Biochemist: The target is a DUF4920 domain-containing protein from Flavobacteriaceae, possibly just one domain of it.

Its sequence is: MRKIFTTAVLALALVACKQETATKTVAETESNEVELTKMKLYGEDFKNQAMLTSFELGDIYSNLKAGDTINVSFKSSVEEVCQEKGCWMQVDVGAVDPVMIKFKDYAFFVPKDIKDKSVMVHGVAYVSETPVEEQQHYAKDAGKSQEEIDAIKTPKRSFSFLASGVKVAQ

The starting 75-residue minibinder is: SEEAEEEAERYAFQLMRYFEPLHERAQDPGASEEEMMQDVRELQEAYAELAPRMPPRLARLMRRKMERYIRQAMQ

Computed backbone of the complex, before any changes:
Amino acid sequence: MRKIFTTAVLALALVACKQETATKTVAETESNEVELTKMKLYGEDFKNQAMLTSFELGDIYSNLKAGDTINVSFKSSVEEVCQEKGCWMQVDVGAVDPVMIKFKDYAFFVPKDIKDKSVMVHGVAYVSETPVEEQQHYAKDAGKSQEEIDAIKTPKRSFSFLASGVKVAQ
Amino acid sequence: SEEAEEEAERYAFQLMRYFEPLHERAQDPGASEEEMMQDVRELQEAYAELAPRMPPRLARLMRRKMERYIRQAMQ
Repeated sequence: MRKIFTTAVLALALVACKQETATKTVAETESNEVELTKMKLYGEDFKNQAMLTSFELGDIYSNLKAGDTINVSFKSSVEEVCQEKGCWMQVDVGAVDPVMIKFKDYAFFVPKDIKDKSVMVHGVAYVSETPVEEQQHYAKDAGKSQEEIDAIKTPKRSFSFLASGVKVAQ
Repeated sequence: SEEAEEEAERYAFQLMRYFEPLHERAQDPGASEEEMMQDVRELQEAYAELAPRMPPRLARLMRRKMERYIRQAMQ
């Protein structure tokens, strides 16, 4: 746990005493240089700044209407990944249902063994309706049993994401 | 039936309310470990109460999600 906030508050107090100069020393200090876990990049690189949390993205999805998109970066963990060649993954968004992430232009894939790993993802969030056959295909690719696949019987409003870049924690 | 599935979905939604405090406290550099462990216990107790009211598939999904959140909080 870093105590950067306390240091920054002290610097801010000094600026408050010099209001006439108006030059706020942004000291910052170290602001927010969180040392990131070692990450491996897949796809296009992107900045680690302005990352939404999983719950913040989940709130965006809950208010997102069909046809709308938003460009975001977020951090979370992997719940499922395609076992054939890593061409999609499902990632937590602080909701019962995860987000289905596909990769832009199929230009890159992720390793098949990243279930439960932390990720950072950059791209486009949207909502879609997933047909039964498509849901069954994803379940098969995730290694689900035939019984689990056959239990899927209705279309589902789904959280979707088209990723241009993914960083996976080692 | 449809009514039973809707009710099971409500239990999963109720359980999600116990995930958020643990996630938020794990992100807070000023949070105490004691408070975080209390969040873990409350989530585990809620899971034990609510999971039997869900279809097995949904209960397994929620259990894996719970295990992930706990593991990340303990890092």

What is the site like?

Structural biologist: The target presents a hydrophobic patch, formed by Phe55 on a helix and the Gly94, Ala95, Val96 loop, along with Ser77, Lys115 and the acidic Asp59, Glu79, Asp92 and Asp116. The binder faces them with helices 1 and 3. All structures here are modelled, so every effect on binding is a prediction, not a measurement.

Biochemist: Each step is compared with the best design so far, the reference. What happens to affinity when the starting binder takes Ala12 to Pro and Tyr69 to Gln?

Structural biologist: Predicted affinity falls sharply, and no reliable pose emerges. Ala12, in helix 1, rests on the target's Val96, while Tyr69, in helix 3, contacts its Phe55 and Asp92. Proline may disrupt the helix and glutamine lacks the ring, but this pair cannot separate those effects.

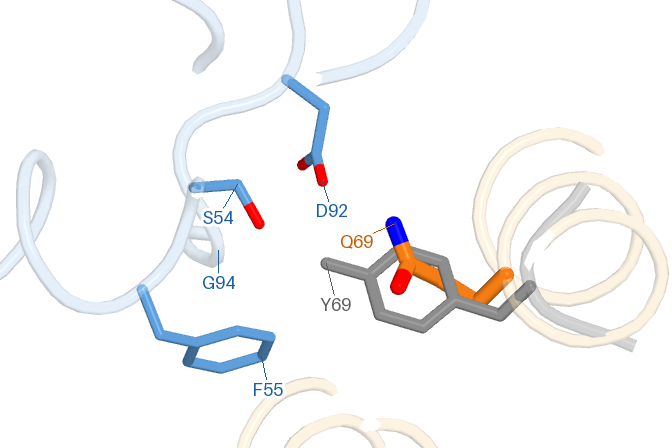
Tyr69 to Gln on the reference pose near target Phe55 and Asp92, with the old side chain gray, the new orange and target residues blue. Each close-up shows one of several predicted models, with close polar atoms joined by dashes; a bond that most other predictions lack is treated as absent in the text.

Biochemist: In what direction, if any, would Glu20 to Arg move binding?

Structural biologist: Upward, by prediction, making this the reference. Both residues pack from helix 1 against the target's Phe55, but arginine adds a salt bridge to its Asp59. Offering that acid a positive partner probably explains the gain. Elsewhere, binder Arg57 meets target Glu148, and binder Arg71 loses its bridge to target Asp116.

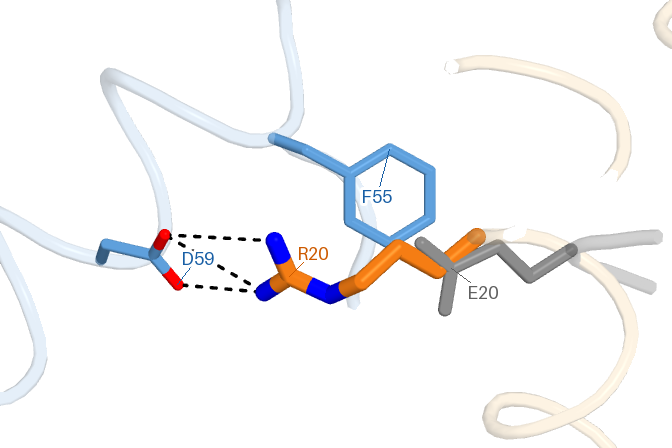
Glu20 to Arg, with target Phe55 and Asp59.

Biochemist: How would Tyr69 to Arg change the interaction?

Structural biologist: It is predicted to weaken it greatly. Tyrosine lies against the target's Phe55 and Asp92 and hydrogen-bonds to the latter; with arginine, the binder has no dependable placement. A complementary charge apparently cannot replace the ring and hydroxyl.

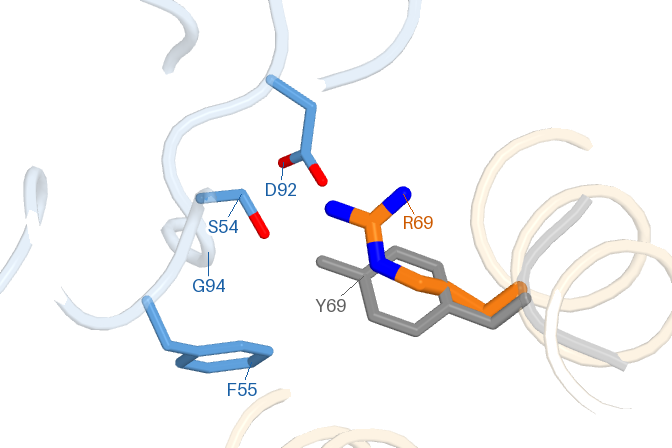
Tyr69 to Arg on the reference pose, with target Phe55 and Asp92.

Biochemist: Is the Met74 to Asp variant going to bind worse?

Structural biologist: Yes, worse in the prediction. Neither residue steadily touches the target, though binder Gln72 loses a hydrogen bond to target Ser77. Aspartate suits helices poorly, so it may unsettle the end of helix 3.

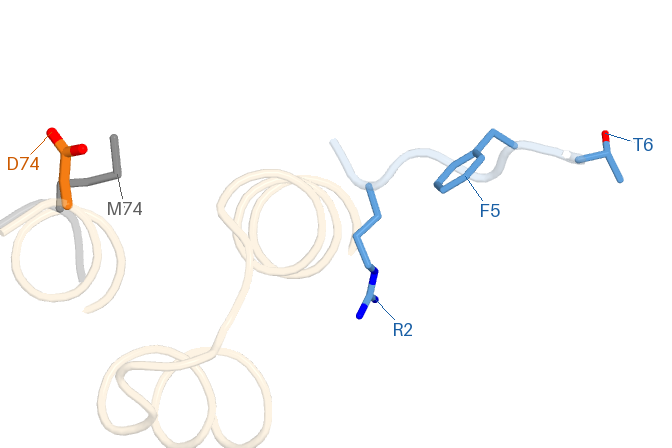
Met74 to Asp, with target Arg2, Phe5 and Thr6.

Biochemist: What's the verdict on Tyr69 to Gln alone?

Structural biologist: Unfavourable, with much weaker predicted binding and no trustworthy pose. Glutamine can form hydrogen bonds, but presumably cannot span the target's Phe55 and Asp92 as tyrosine does. This mutation is damaging even without the proline.

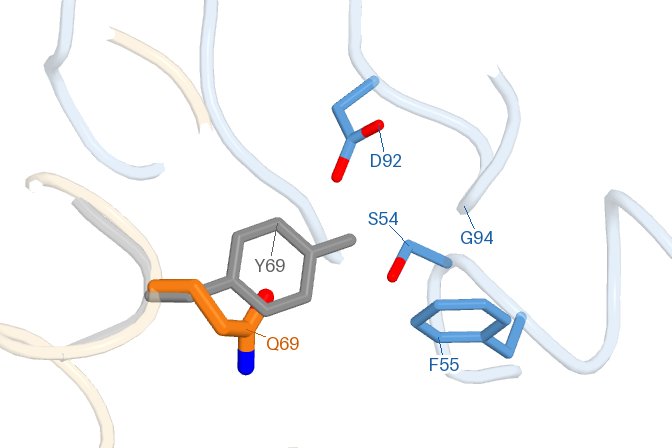
Tyr69 to Gln on the reference pose, with target Ser54, Phe55 and Asp92.

Biochemist: What would you expect Lys65 to Ala to do to binding, if anything?

Structural biologist: I would expect it to weaken binding severely. From helix 3, Lys65 forms salt bridges with the target's Glu79 and Asp92 and hydrogen-bonds to its Ala95 backbone. Alanine's methyl group can do none of that, and the binder's position becomes uncertain.

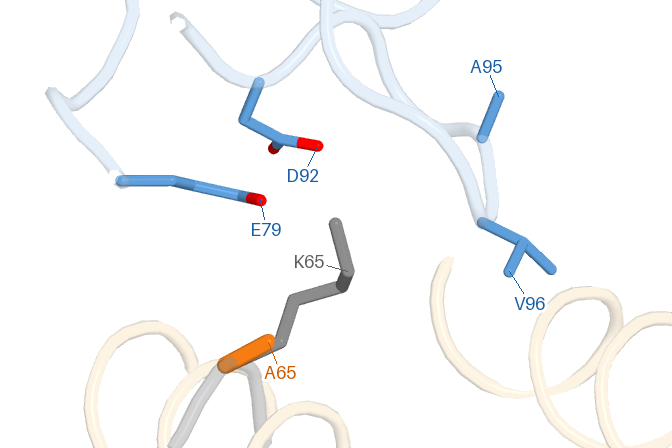
Lys65 to Ala on the reference pose, with target Glu79, Asp92 and Ala95.

Biochemist: What happens to affinity with His23 to Arg plus Lys65 to Arg?

Structural biologist: Computed affinity falls steeply, with no convincing pose. His23, in helix 1, normally leans on the target's Phe55, and Lys65 links two of its acids. Arginine could fit poorly at either position, so neither mutation takes the blame alone.

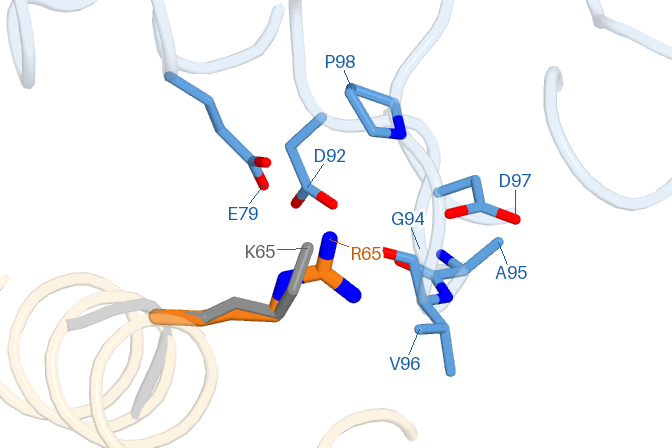
Lys65 to Arg on the reference pose, with target Glu79, Asp92 and Ala95.

Biochemist: Which way, if any, would Pro29 to Glu with Met36 to Ile move binding?

Structural biologist: Upward, as modelled, and both join Arg20 in the reference. Position 29 lies in a binder loop and position 36 in helix 2. Neither holds a steady target contact before or after, so the contacts leave this gain unexplained.

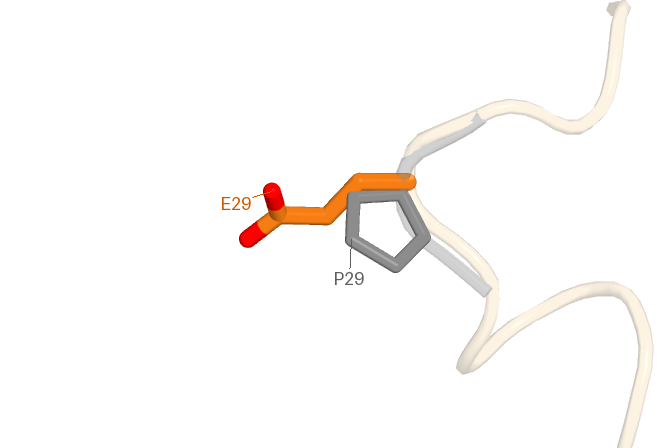
Pro29 to Glu, with no target residue close enough to draw.

Biochemist: How would Lys65 to Arg with Arg68 to Ser change the interaction?

Structural biologist: It would weaken it greatly, the prediction says. The pose shifts, although Arg65 keeps the bridges to target Glu79 and Asp92. Arg68, also in helix 3, bridges target Glu79 and Asp116 and hydrogen-bonds to target Ser77, whereas serine only grazes Ser77. Binder Gln72 loses its bond there too. Those losses plausibly outweigh new packing by binder Leu61 and Met62, but neither mutation is isolated.

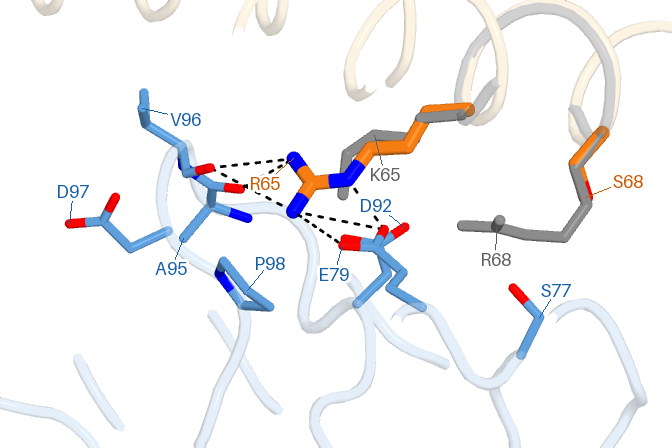
Lys65 to Arg and Arg68 to Ser, with the old binder laid onto the new pose near target Ser77, Glu79 and Asp92.

Biochemist: Is a variant with Met16 to Asn and Arg64 to Trp going to bind worse?

Structural biologist: Yes, far worse by prediction, with no credible pose. Met16 reaches from helix 1 across the target's hydrophobic patch, which short, polar asparagine probably covers badly. Tryptophan removes a positive charge on helix 3 near target Lys115, but adds bulk. Either could contribute.

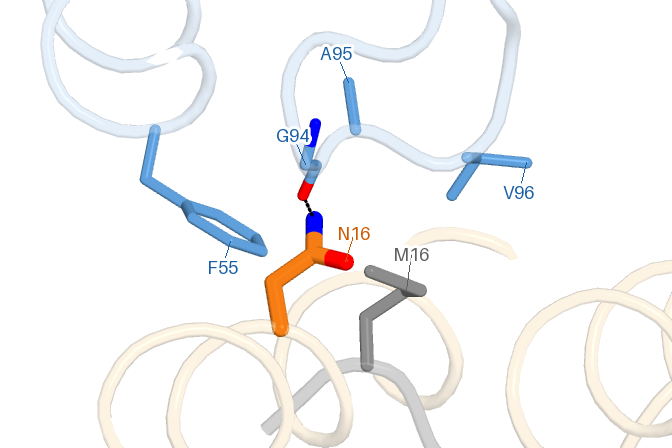
Met16 to Asn, with target Phe55, Gly94, Ala95 and Val96.

Biochemist: What's the verdict on Lys65 to Ile?

Structural biologist: Unfavourable: modelled binding is far weaker. The binder adopts a different pose, with Ile65 against the target's Asp59, Ile60 and Asn63. A hydrocarbon side chain cannot pair with target Glu79 and Asp92, which suggests that lysine helps set the binder's orientation.

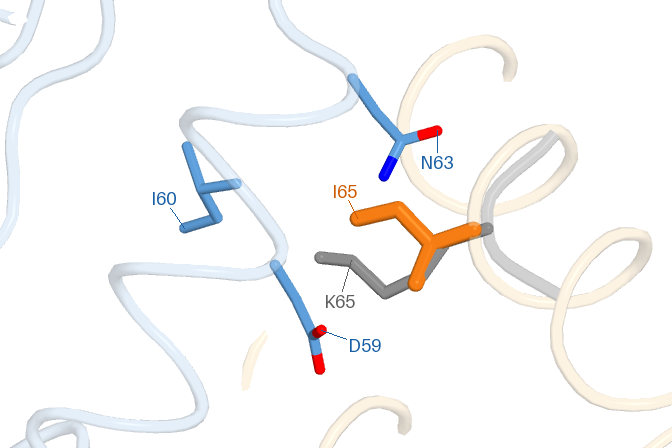
Lys65 to Ile, with the old binder laid onto the new pose near target Asp59, Ile60 and Asn63.

Biochemist: What would you expect from His23 to Met?

Structural biologist: Much weaker binding is expected. Methionine still touches the target's Phe55, but the pose shifts, bringing binder Lys65 against target Val96 and breaking the bond from binder Gln72 to target Ser77. Histidine's compact ring may seat helix 1 in a way that mere hydrophobic contact cannot.

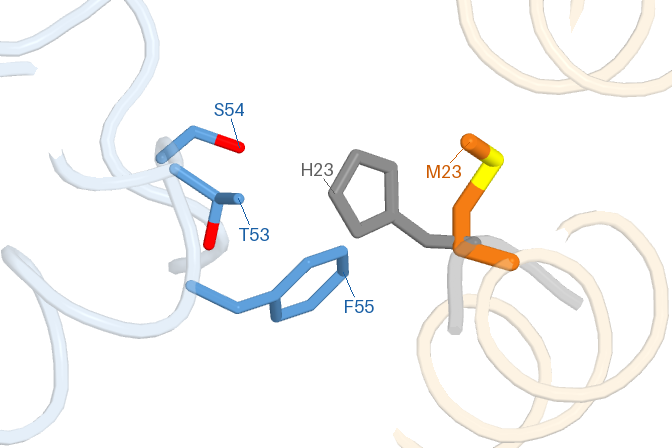
His23 to Met, with target Thr53, Ser54 and Phe55.

Biochemist: What happens to affinity when Arg68 to Lys is introduced?

Structural biologist: Predicted affinity falls. Lysine keeps the hydrogen bond to target Ser77 and the bridge to target Asp116, and adds a bond to the target's Val78 backbone, but no longer bridges its Glu79. Arginine's broad charged group seems better at engaging both acids.

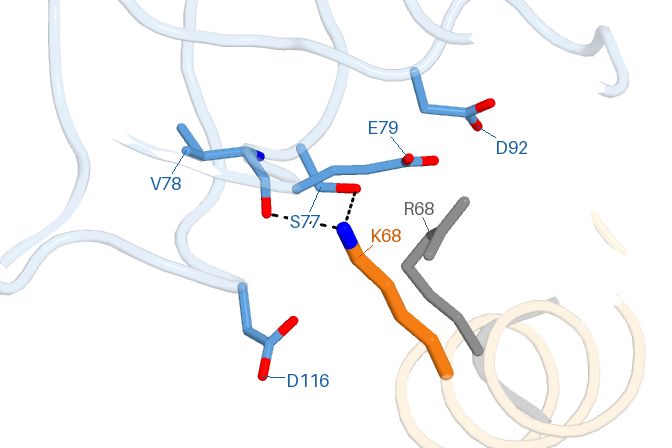
Arg68 to Lys, with target Ser77, Val78, Glu79 and Asp116.

Biochemist: In what direction, if any, would His23 to Ile move binding?

Structural biologist: Far downward, as computed. Histidine's contact with target Phe55 gives way to a complex with no well-defined arrangement. As with methionine, the missing ring shape or polarity may be responsible.

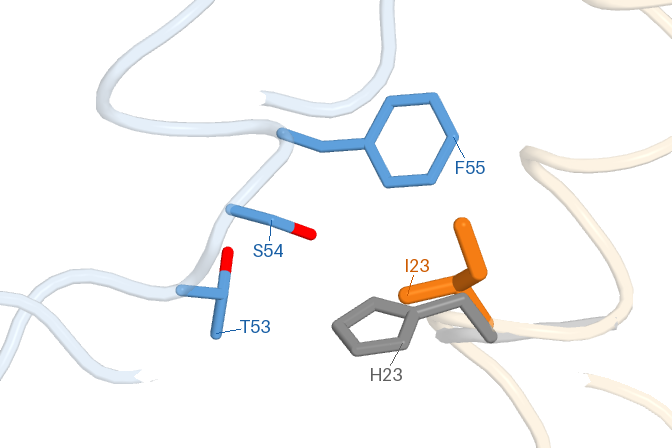
His23 to Ile on the reference pose, with target Thr53, Ser54 and Phe55.

Biochemist: How would Arg20 to His with Lys65 to Ile change the interaction?

Structural biologist: It is predicted to weaken it drastically, leaving no reliable pose. The pair removes the charges that meet the target's Asp59, Glu79 and Asp92. Ile65 is already very costly alone, so histidine's share is unknown.

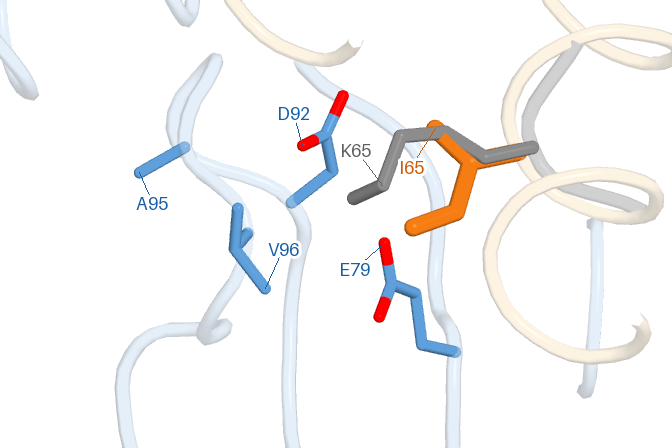
Lys65 to Ile on the reference pose, with target Glu79, Asp92 and Ala95.

Biochemist: Is the Phe19 to Ile variant going to bind worse?

Structural biologist: No, it is predicted to bind better, and becomes the reference. At this helix 1 position, phenylalanine only brushes the target's Phe55, while isoleucine settles against it. Binder Tyr69 gains a hydrogen bond to target Ser54, and binder Arg68 packs against target Asp116, although binder Phe13 and Met16 lose contact with target Val96. The smaller, branched side chain may allow a closer fit.

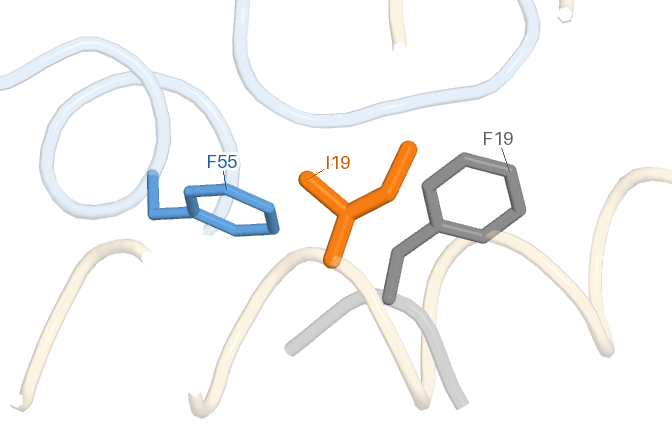
Phe19 to Ile, with target Phe55.

Biochemist: What's the verdict on Glu29 to Ala?

Structural biologist: Neutral. Predicted binding is about unchanged, so the reference keeps Glu29. Neither loop residue steadily contacts the target. The earlier paired gain therefore seems not to need glutamate, and could reflect losing proline, gaining Ile36, or both.

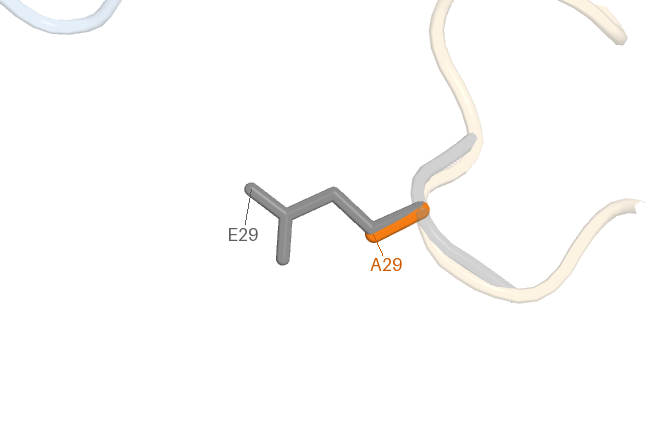
Glu29 to Ala, with the old binder laid onto the new pose and no target residue near enough to draw.

Biochemist: What would you expect Arg71 to Tyr to do to binding, if anything?

Structural biologist: Probably nothing, going by the prediction, and the reference stands. Arg71, in helix 3, only skims the target's Asp116, so there seems little to lose. Tyrosine makes no lasting contact, though binder Ile36 now touches target Arg2.

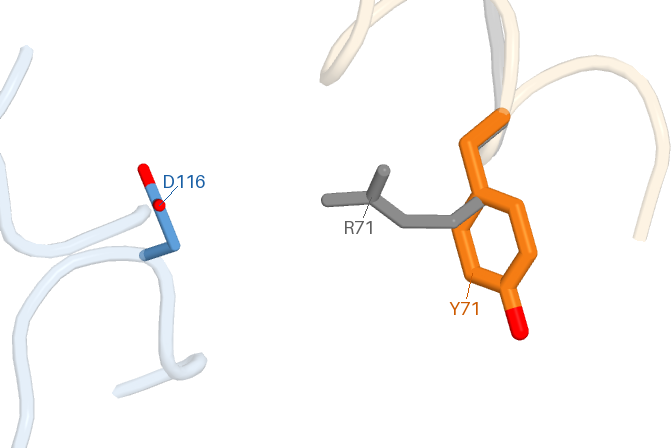
Arg71 to Tyr, with target Asp116.

Biochemist: Which design ranks best overall?

Structural biologist: The one carrying Phe19 to Ile, Glu20 to Arg, Pro29 to Glu and Met36 to Ile. It is predicted to bind far better than the start, with a confidently modelled interface.

Its sequence is: SEEAEEEAERYAFQLMRYIRPLHERAQDEGASEEEIMQDVRELQEAYAELAPRMPPRLARLMRRKMERYIRQAMQ

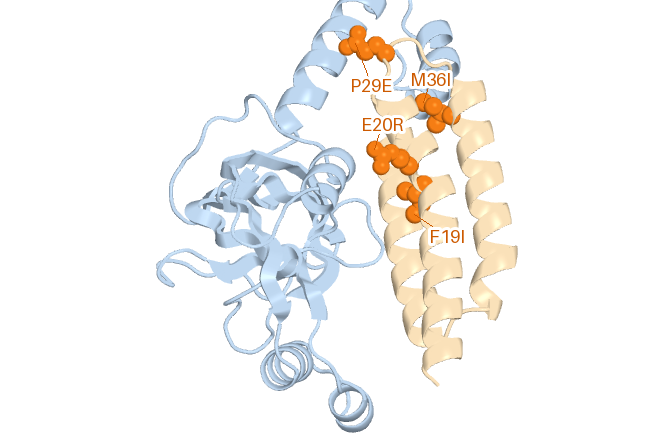
The whole final complex, with the target pale blue, the binder pale orange and side chains that differ from the start as orange spheres.

Biochemist: So what does this target want from a binder?

Structural biologist: The predictions favour surrounding the target's Phe55 with well-fitted side chains and pairing its acids with positive charges. On binder helix 1, that means branched, hydrophobic Ile19, the ring of His23, and Arg20 reaching target Asp59. Met16 probably matters too, though it never changes alone. On helix 3, they favour Lys65 between target Glu79 and Asp92, Arg68 between target Glu79 and Asp116, and Tyr69, which combines aromatic packing with hydrogen bonds to target Ser54 and Asp92.

They disfavour removing the charge at binder position 65, shortening Arg68, exchanging the rings at 23 or 69 for open chains, and placing aspartate at 74. Binder positions 29 and 71 appear more tolerant.